# Nanobody substitutions against an XRE family transcriptional regulator

The site on this bacterial XRE family transcriptional regulator is largely polar. Its helices and connecting loops present lysines, acids and asparagines, with methionines and leucines among them. A binder has to cover the nonpolar surface while giving hydrogen-bond partners to the polar groups it buries.

Target sequence: MSVSYKKLWIHLIEKNMKRTDLIKLTGITSNTLANMGKDEYISMKNLERICKAMNLTPSDILEFVED

Starting nanobody (VHH): QVQLQESGGGLVQAGGSLRLSCAASGTTVSINPMGWYRQAPGKQREWVAGIYTSGHITYADFVKGRFTISRDNAKNTVFLQMNSLKPEDTAVYYCNRLFTSLGESASPWGKGTQVTVSS

Structure prediction before any mutation:
Amino acid sequence: MSVSYKKLWIHLIEKNMKRTDLIKLTGITSNTLANMGKDEYISMKNLERICKAMNLTPSDILEFVED
Amino acid sequence: QVQLQESGGGLVQAGGSLRLSCAASGTTVSINPMGWYRQAPGKQREWVAGIYTSGHITYADFVKGRFTISRDNAKNTVFLQMNSLKPEDTAVYYCNRLFTSLGESASPWGKGTQVTVSS
Repeated sequence: MSVSYKKLWIHLIEKNMKRTDLIKLTGITSNTLANMGKDEYISMKNLERICKAMNLTPSDILEFVED
Repeated sequence: QVQLQESGGGLVQAGGSLRLSCAASGTTVSINPMGWYRQAPGKQREWVAGIYTSGHITYADFVKGRFTISRDNAKNTVFLQMNSLKPEDTAVYYCNRLFTSLGESASPWGKGTQVTVSS
């Protein structure tokens, strides 16, 4: 099992938002954003920050995929 | 239940301006990213502008600085100031949340407000 943030990137593209805008919008660090770009796990606190900023649930942001 | 009431549309000559309003109930615009959309005859509904709870704003490329989205949290209302209107802006304009969460019913659309731009 691994994680994919593809759903999040699609949301951003559809609304003309750059990935780097997430830092200011959510309070995540640039390092956290870089890890998400590599499909690495993030803390539950960072997931909460993203969900609150976009008013979305975790399942709207990520999915687990088979390796 | 989410209800959205758009107003402020009308007939205007090219180069003119209109200000659209969206009165929301059943959702709170200060804590939900909101947006404007439009649908021209025979076309799919398309996103126009969005405003996030932080105040961050995004626009579709075709807006090219002509429109401004804003909100009044006290009135639970979102606005779209449209300047330098072109005939290609003719459409029914709708407001809605920018995103619908998985496991929620899709937010209902309002009736929209007609914007007609004559040459």

All structures and binding effects here come from computation, not measurement. Numbering is sequential along each chain and follows no antibody scheme. Each candidate carries substitutions in the nanobody and is compared with the incumbent, the best design so far, from which it is made.

Candidate 1. Tyr59Gln + Leu98Phe. In CDR2, Tyr59 hydrogen-bonds through its backbone to target Asn16; in CDR3, Leu98 does likewise to target Lys15 and also packs against it. The binder is predicted to end up binding far worse. No reliable pose emerges, so contacts cannot explain the loss.

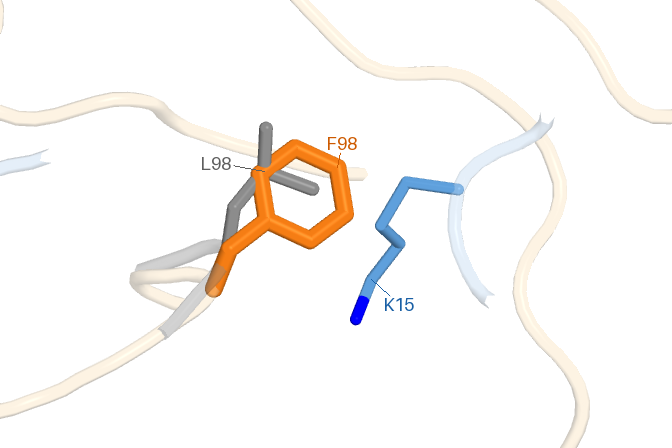
Leu98Phe beside target Lys15, overlaid on the incumbent's pose, with the old side chain gray, the new one orange and target residues blue. Here and below, any dashes link polar atoms that lie close in one sampled model; the description keeps to bonds found in a majority of the models.

Candidate 2. Phe99Thr + Thr100Val, both in CDR3. Phe99 lies against target His11, Lys15, Met54 and Leu56, while Thr100 grazes that leucine. The pair leaves the predicted hold on the target looser. Val100 meets target Asp60, but Thr99 makes only glancing contacts, and CDR3 loses hydrogen bonds to target Lys15 and Asp60. Threonine probably cannot fill the ring's space.

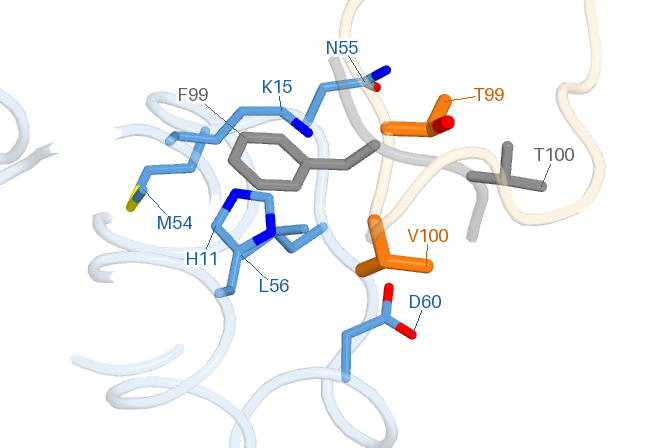
Phe99Thr + Thr100Val with target His11, Lys15, Met54, Leu56 and Asp60.

Candidate 3. Thr58Asn + Leu102Phe. Thr58 in CDR2 hydrogen-bonds to the backbone of target Lys15 and rests on Asn16 and Met17; the backbone of Leu102 in CDR3 bonds to target Asp60. The computed verdict is unfavorable. The pose is too uncertain to show which substitution is responsible.

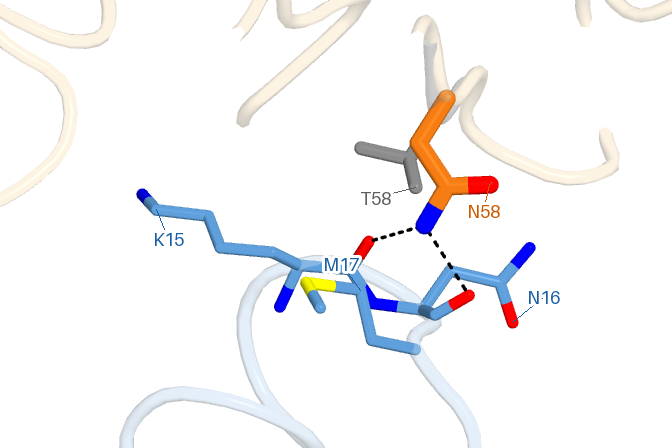
Thr58Asn with target Lys15, Asn16 and Met17.

Candidate 4. Tyr52Leu + Thr58Asp. Tyr52 in CDR2 covers target Met17 and Leu25, and Thr58 bonds to the target's Lys15 backbone. The complex is expected to bind far less tightly than the incumbent. There is no dependable pose, though aspartate would plausibly sit poorly if it faces a backbone carbonyl.

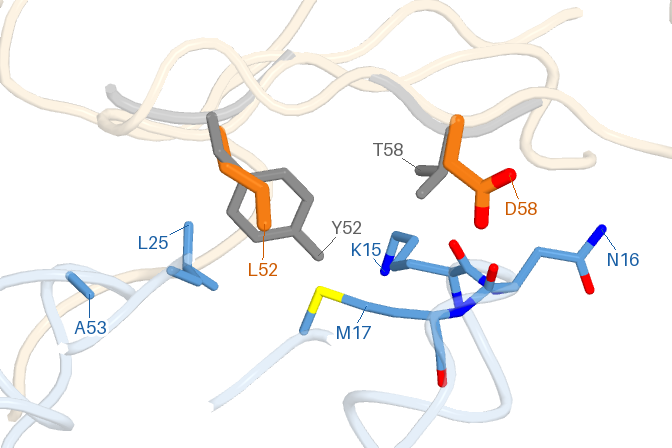
Tyr52Leu + Thr58Asp, overlaid on the incumbent's pose, with target Lys15, Asn16, Met17 and Leu25.

Candidate 5. Thr58Tyr + Ser101Lys. Thr58 bonds to the target's Lys15 backbone, and Ser101 in CDR3 to target Asp60. Modelled binding ends up worse. Tyr58 lies on target Met17 and Asp21, while Lys101 bonds to target Asn55 and runs along Leu56 and Thr57. These contacts apparently do not repay the lost hydroxyl bonds.

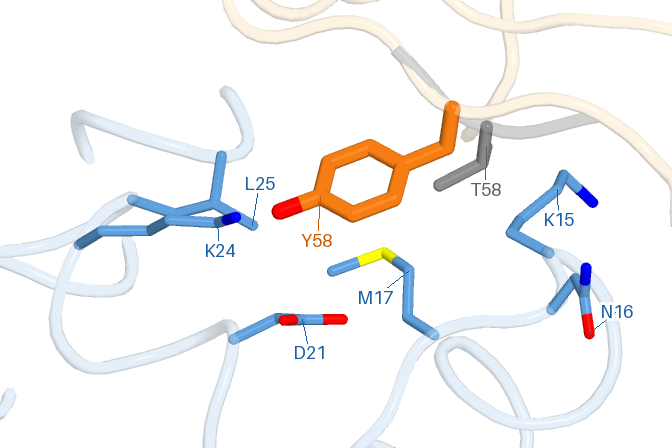
Thr58Tyr with target Lys15, Asn16, Met17 and Asp21.

Candidate 6. Tyr59Ile + Leu98Glu. The old residues make backbone hydrogen bonds to target Asn16 and Lys15, respectively. The predicted hold is looser. Glutamate could in principle pair with the lysine, but no trustworthy pose shows this or explains the result.

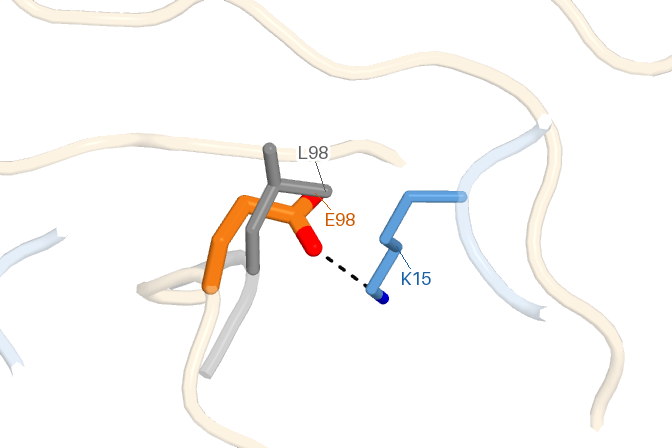
Leu98Glu beside target Lys15.

Candidate 7. Phe99Ile + Ser101Asp. Phe99 sits among target His11, Lys15, Met54 and Leu56, and Ser101 bonds to target Asp60. The computed verdict is strongly unfavorable. The pose is unresolved; losing the ring and placing an acid near another acid are both possible causes.

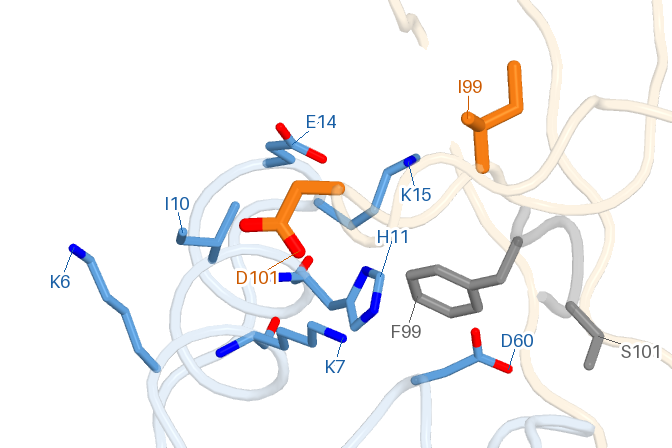
Phe99Ile + Ser101Asp, overlaid on the incumbent's pose, with target His11, Glu14, Lys15 and Asp60.

Candidate 8. Thr58Ser + Tyr59Phe. These CDR2 neighbors hydrogen-bond to target Lys15 and Asn16, respectively. The complex is predicted to bind less tightly. Only a methyl and a hydroxyl are removed, yet no convincing pose remains, leaving the cause open.

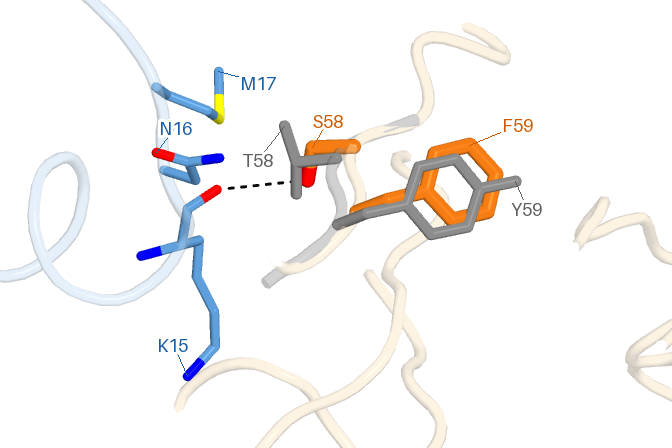
Thr58Ser + Tyr59Phe with target Lys15, Asn16 and Met17.

Candidate 9. Leu98Met + Ser101Ile. Leu98 packs against target Lys15 and bonds to it through the backbone, while Ser101 bonds to target Asp60. Predicted binding ends up much worse. No reliable pose is available, but isoleucine has no hydroxyl to offer the aspartate, which may contribute.

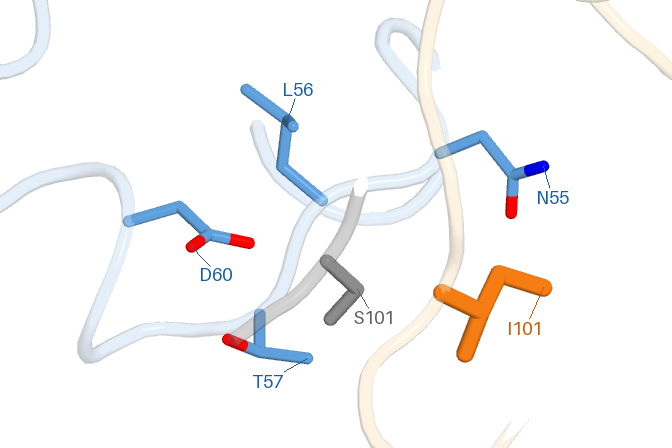
Ser101Ile with target Asn55, Leu56, Thr57 and Asp60.

Candidate 10. Ser54Asn + Gly103Ser. Ser54 in CDR2 just brushes target Leu25, and Gly103 in CDR3 has no steady contact. The pair leaves the modelled hold tighter and is carried forward. Asn54 rests on target Leu25, Ser103 grazes target Thr57, and the binder's His56 gains a hydrogen bond to target Asp21. Slightly larger side chains may fill room at the edges, though their contributions cannot be separated.

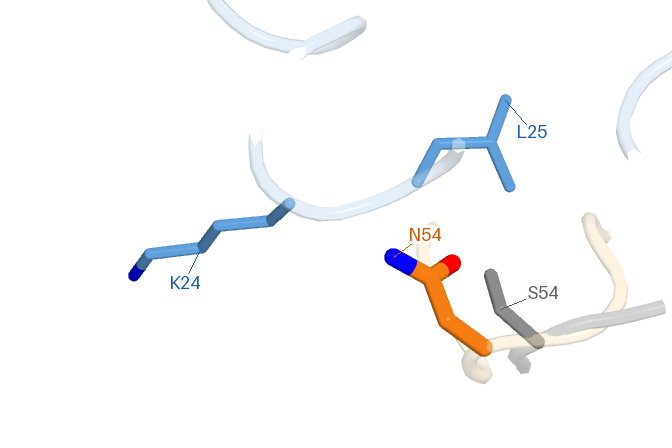
Ser54Asn with target Lys24 and Leu25.

Candidate 11. Leu98Ile + Leu102Phe. Leu98 contacts target Lys15, and Leu102 now leans on target Asp60. The predicted verdict is strongly unfavorable. Ile98 keeps its predecessor's contacts, and Phe102 reaches target Lys7, His11 and Asp60. Elsewhere, CDR2 gains bonds to the target backbone but loses the His56 bond to target Asp21, and framework Trp47 leaves target Lys15. The binder may be sitting differently, at a net cost.

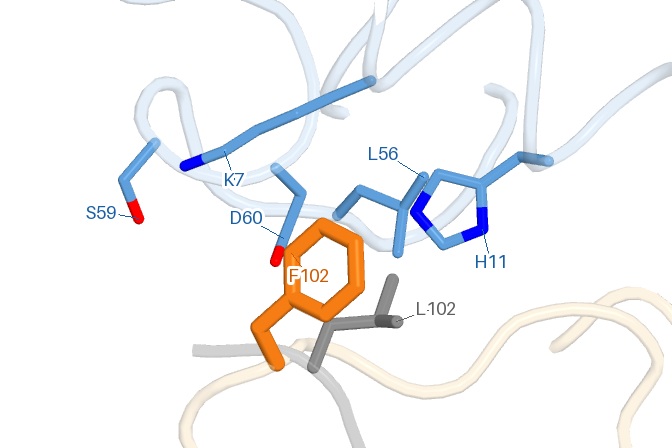
Leu102Phe with target Lys7, His11 and Asp60.

Candidate 12. Tyr59Ala + Phe99Ile. Tyr59 bonds through its backbone to target Asn16, and Phe99 spans target His11, Lys15, Met54 and Leu56. The complex is expected to bind far less tightly. Ala59 preserves its bond, whereas Ile99 gives up the ring's packing for a backbone bond to target Lys15, which Leu98 loses. As with threonine, the smaller side chain at 99 is the likelier cause.

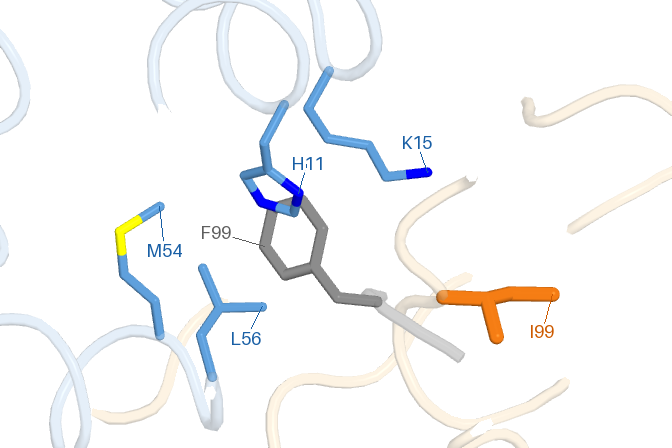
Phe99Ile with target His11, Lys15, Met54 and Leu56.

Candidate 13. Leu98Asp + Leu102Arg. The leucines pack against target Lys15 and Asp60, respectively. Computed binding ends up far worse. Asp98 forms a salt bridge with the lysine but lacks the old backbone bond, Arg102 only skims target Lys7 and Asp60, and Asn32 in CDR1 loses its bond to target Asn55. The charge pairing probably fails to repay these losses and the cost of shedding water.

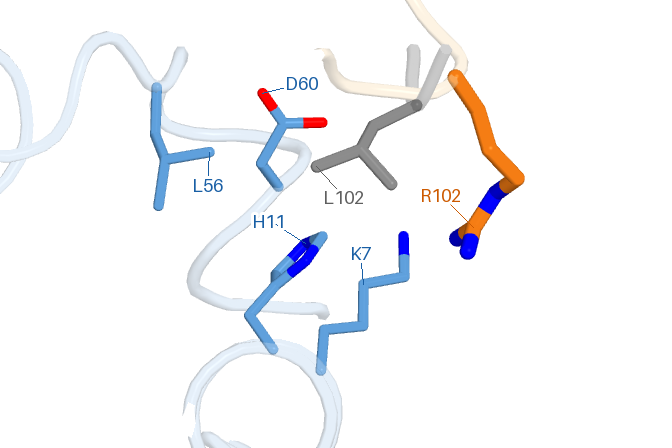
Leu102Arg with target Lys7, His11, Leu56 and Asp60.

Candidate 14. Tyr52Leu + His56Trp, both in CDR2. Tyr52 covers target Met17 and Leu25; His56 touches and hydrogen-bonds to target Asp21. The predicted hold becomes much tighter, and this pair joins the incumbent. Leu52 keeps the tyrosine's partners, Trp56 lies across target Asp21 and Lys24, and Phe99 now reaches target Met17. The broad indole and compact leucine plausibly fit well enough to outweigh the lost bond and some lost packing at binder positions 54, 58 and 102. Since Leu52 is tolerated here, suspicion in candidate 4 shifts toward Thr58Asp.

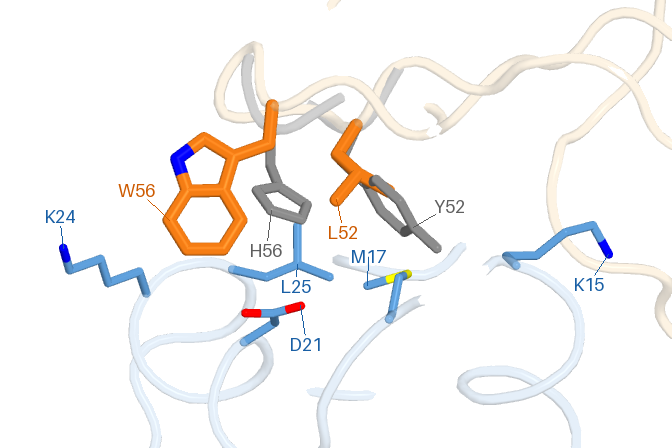
Tyr52Leu + His56Trp with target Met17, Asp21, Lys24 and Leu25.

Candidate 15. Thr53Ile + Tyr59Ser, both in CDR2. Thr53 lightly touches target Leu25 and Ala53, and the Tyr59 backbone bonds to target Asn16. The computed verdict is favorable, and both substitutions are kept. Ile53 settles against target Ala53, while Ser59 retains the backbone bond. Better nonpolar packing at 53 is a likely reason, though neither substitution is tested alone.

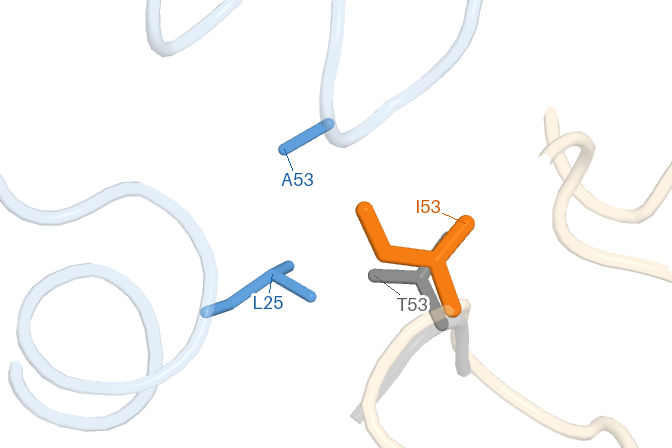
Thr53Ile with target Leu25 and Ala53.

Candidate 16. Thr58His + Ser101Leu. The old residues hydrogen-bond to the target's Lys15 backbone and to its Asp60, respectively. The complex is predicted to bind far less tightly. Without a credible pose, the loss of both small hydroxyl side chains is only a suspected cause.

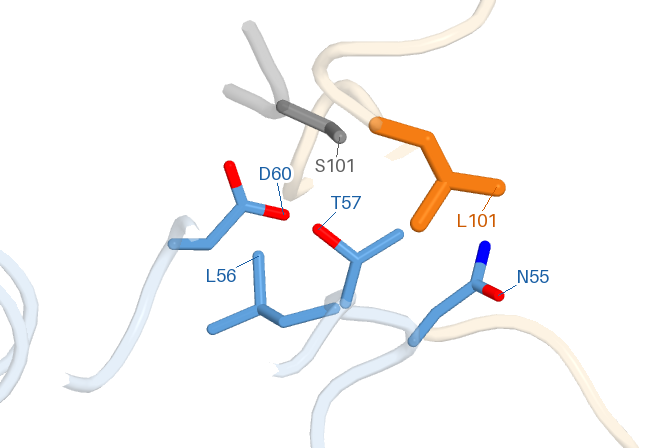
Ser101Leu with target Asn55, Leu56, Thr57 and Asp60.

Candidate 17. Asn32Phe + Ile53Val. Asn32 touches and hydrogen-bonds to target Asn55, and the binder's Ile53 rests on target Ala53. Modelled binding ends up worse. Phe32 still touches the asparagine but makes no hydrogen bond, Arg97 in CDR3 loses its bond to that residue's backbone, and Val53 scarcely reaches target Leu25 and Ala53. Both the polar and the packing losses probably count.

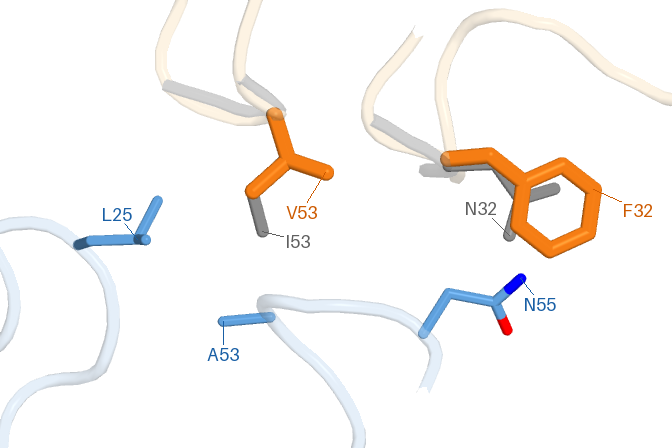
Asn32Phe + Ile53Val with target Leu25, Ala53 and Asn55.

The best design is candidate 15, carrying Tyr52Leu + Thr53Ile + Ser54Asn + His56Trp + Tyr59Ser + Gly103Ser. Its modelled interface is confident, and it is predicted to bind far better than the start.

Final sequence: QVQLQESGGGLVQAGGSLRLSCAASGTTVSINPMGWYRQAPGKQREWVAGILINGWITSADFVKGRFTISRDNAKNTVFLQMNSLKPEDTAVYYCNRLFTSLSESASPWGKGTQVTVSS

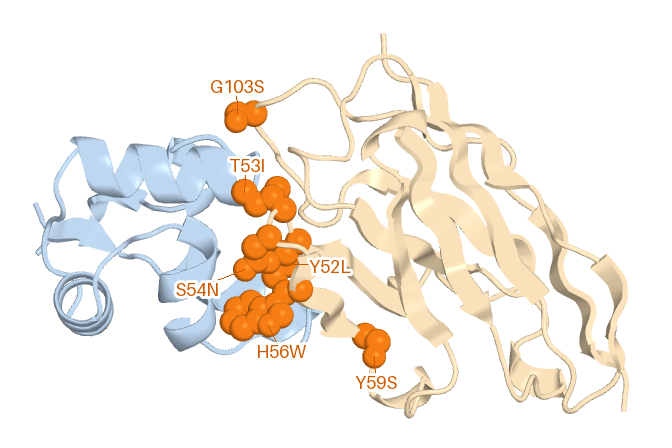
The final complex, target pale blue and binder pale orange, with side chains that differ from the start as orange spheres.

The predictions favor nonpolar bulk in CDR2: leucine at 52 over target Met17 and Leu25, isoleucine at 53 against target Ala53, and tryptophan at 56 across target Asp21 and Lys24. In CDR3, they favor the ring of Phe99 amid target His11, Lys15, Met17, Met54 and Leu56, with Leu98 alongside the lysine.

Around this packing, they favor small polar side chains: Asn32 for target Asn55, Thr58 for the target's Lys15 backbone, Ser101 for target Asp60, and Ser103, which in the final model bonds to target Thr57 and Ser59. Framework Trp47 and Asp61 and the backbone at binder position 59 attend to target Asn16.

The changes to avoid are shrinking Phe99, replacing Thr58, Leu98, Ser101 or Leu102, and adding CDR3 charges simply because an opposite charge lies nearby. Every candidate doing so is predicted to bind worse, although substitutions come in pairs, so the evidence against any single one is indirect.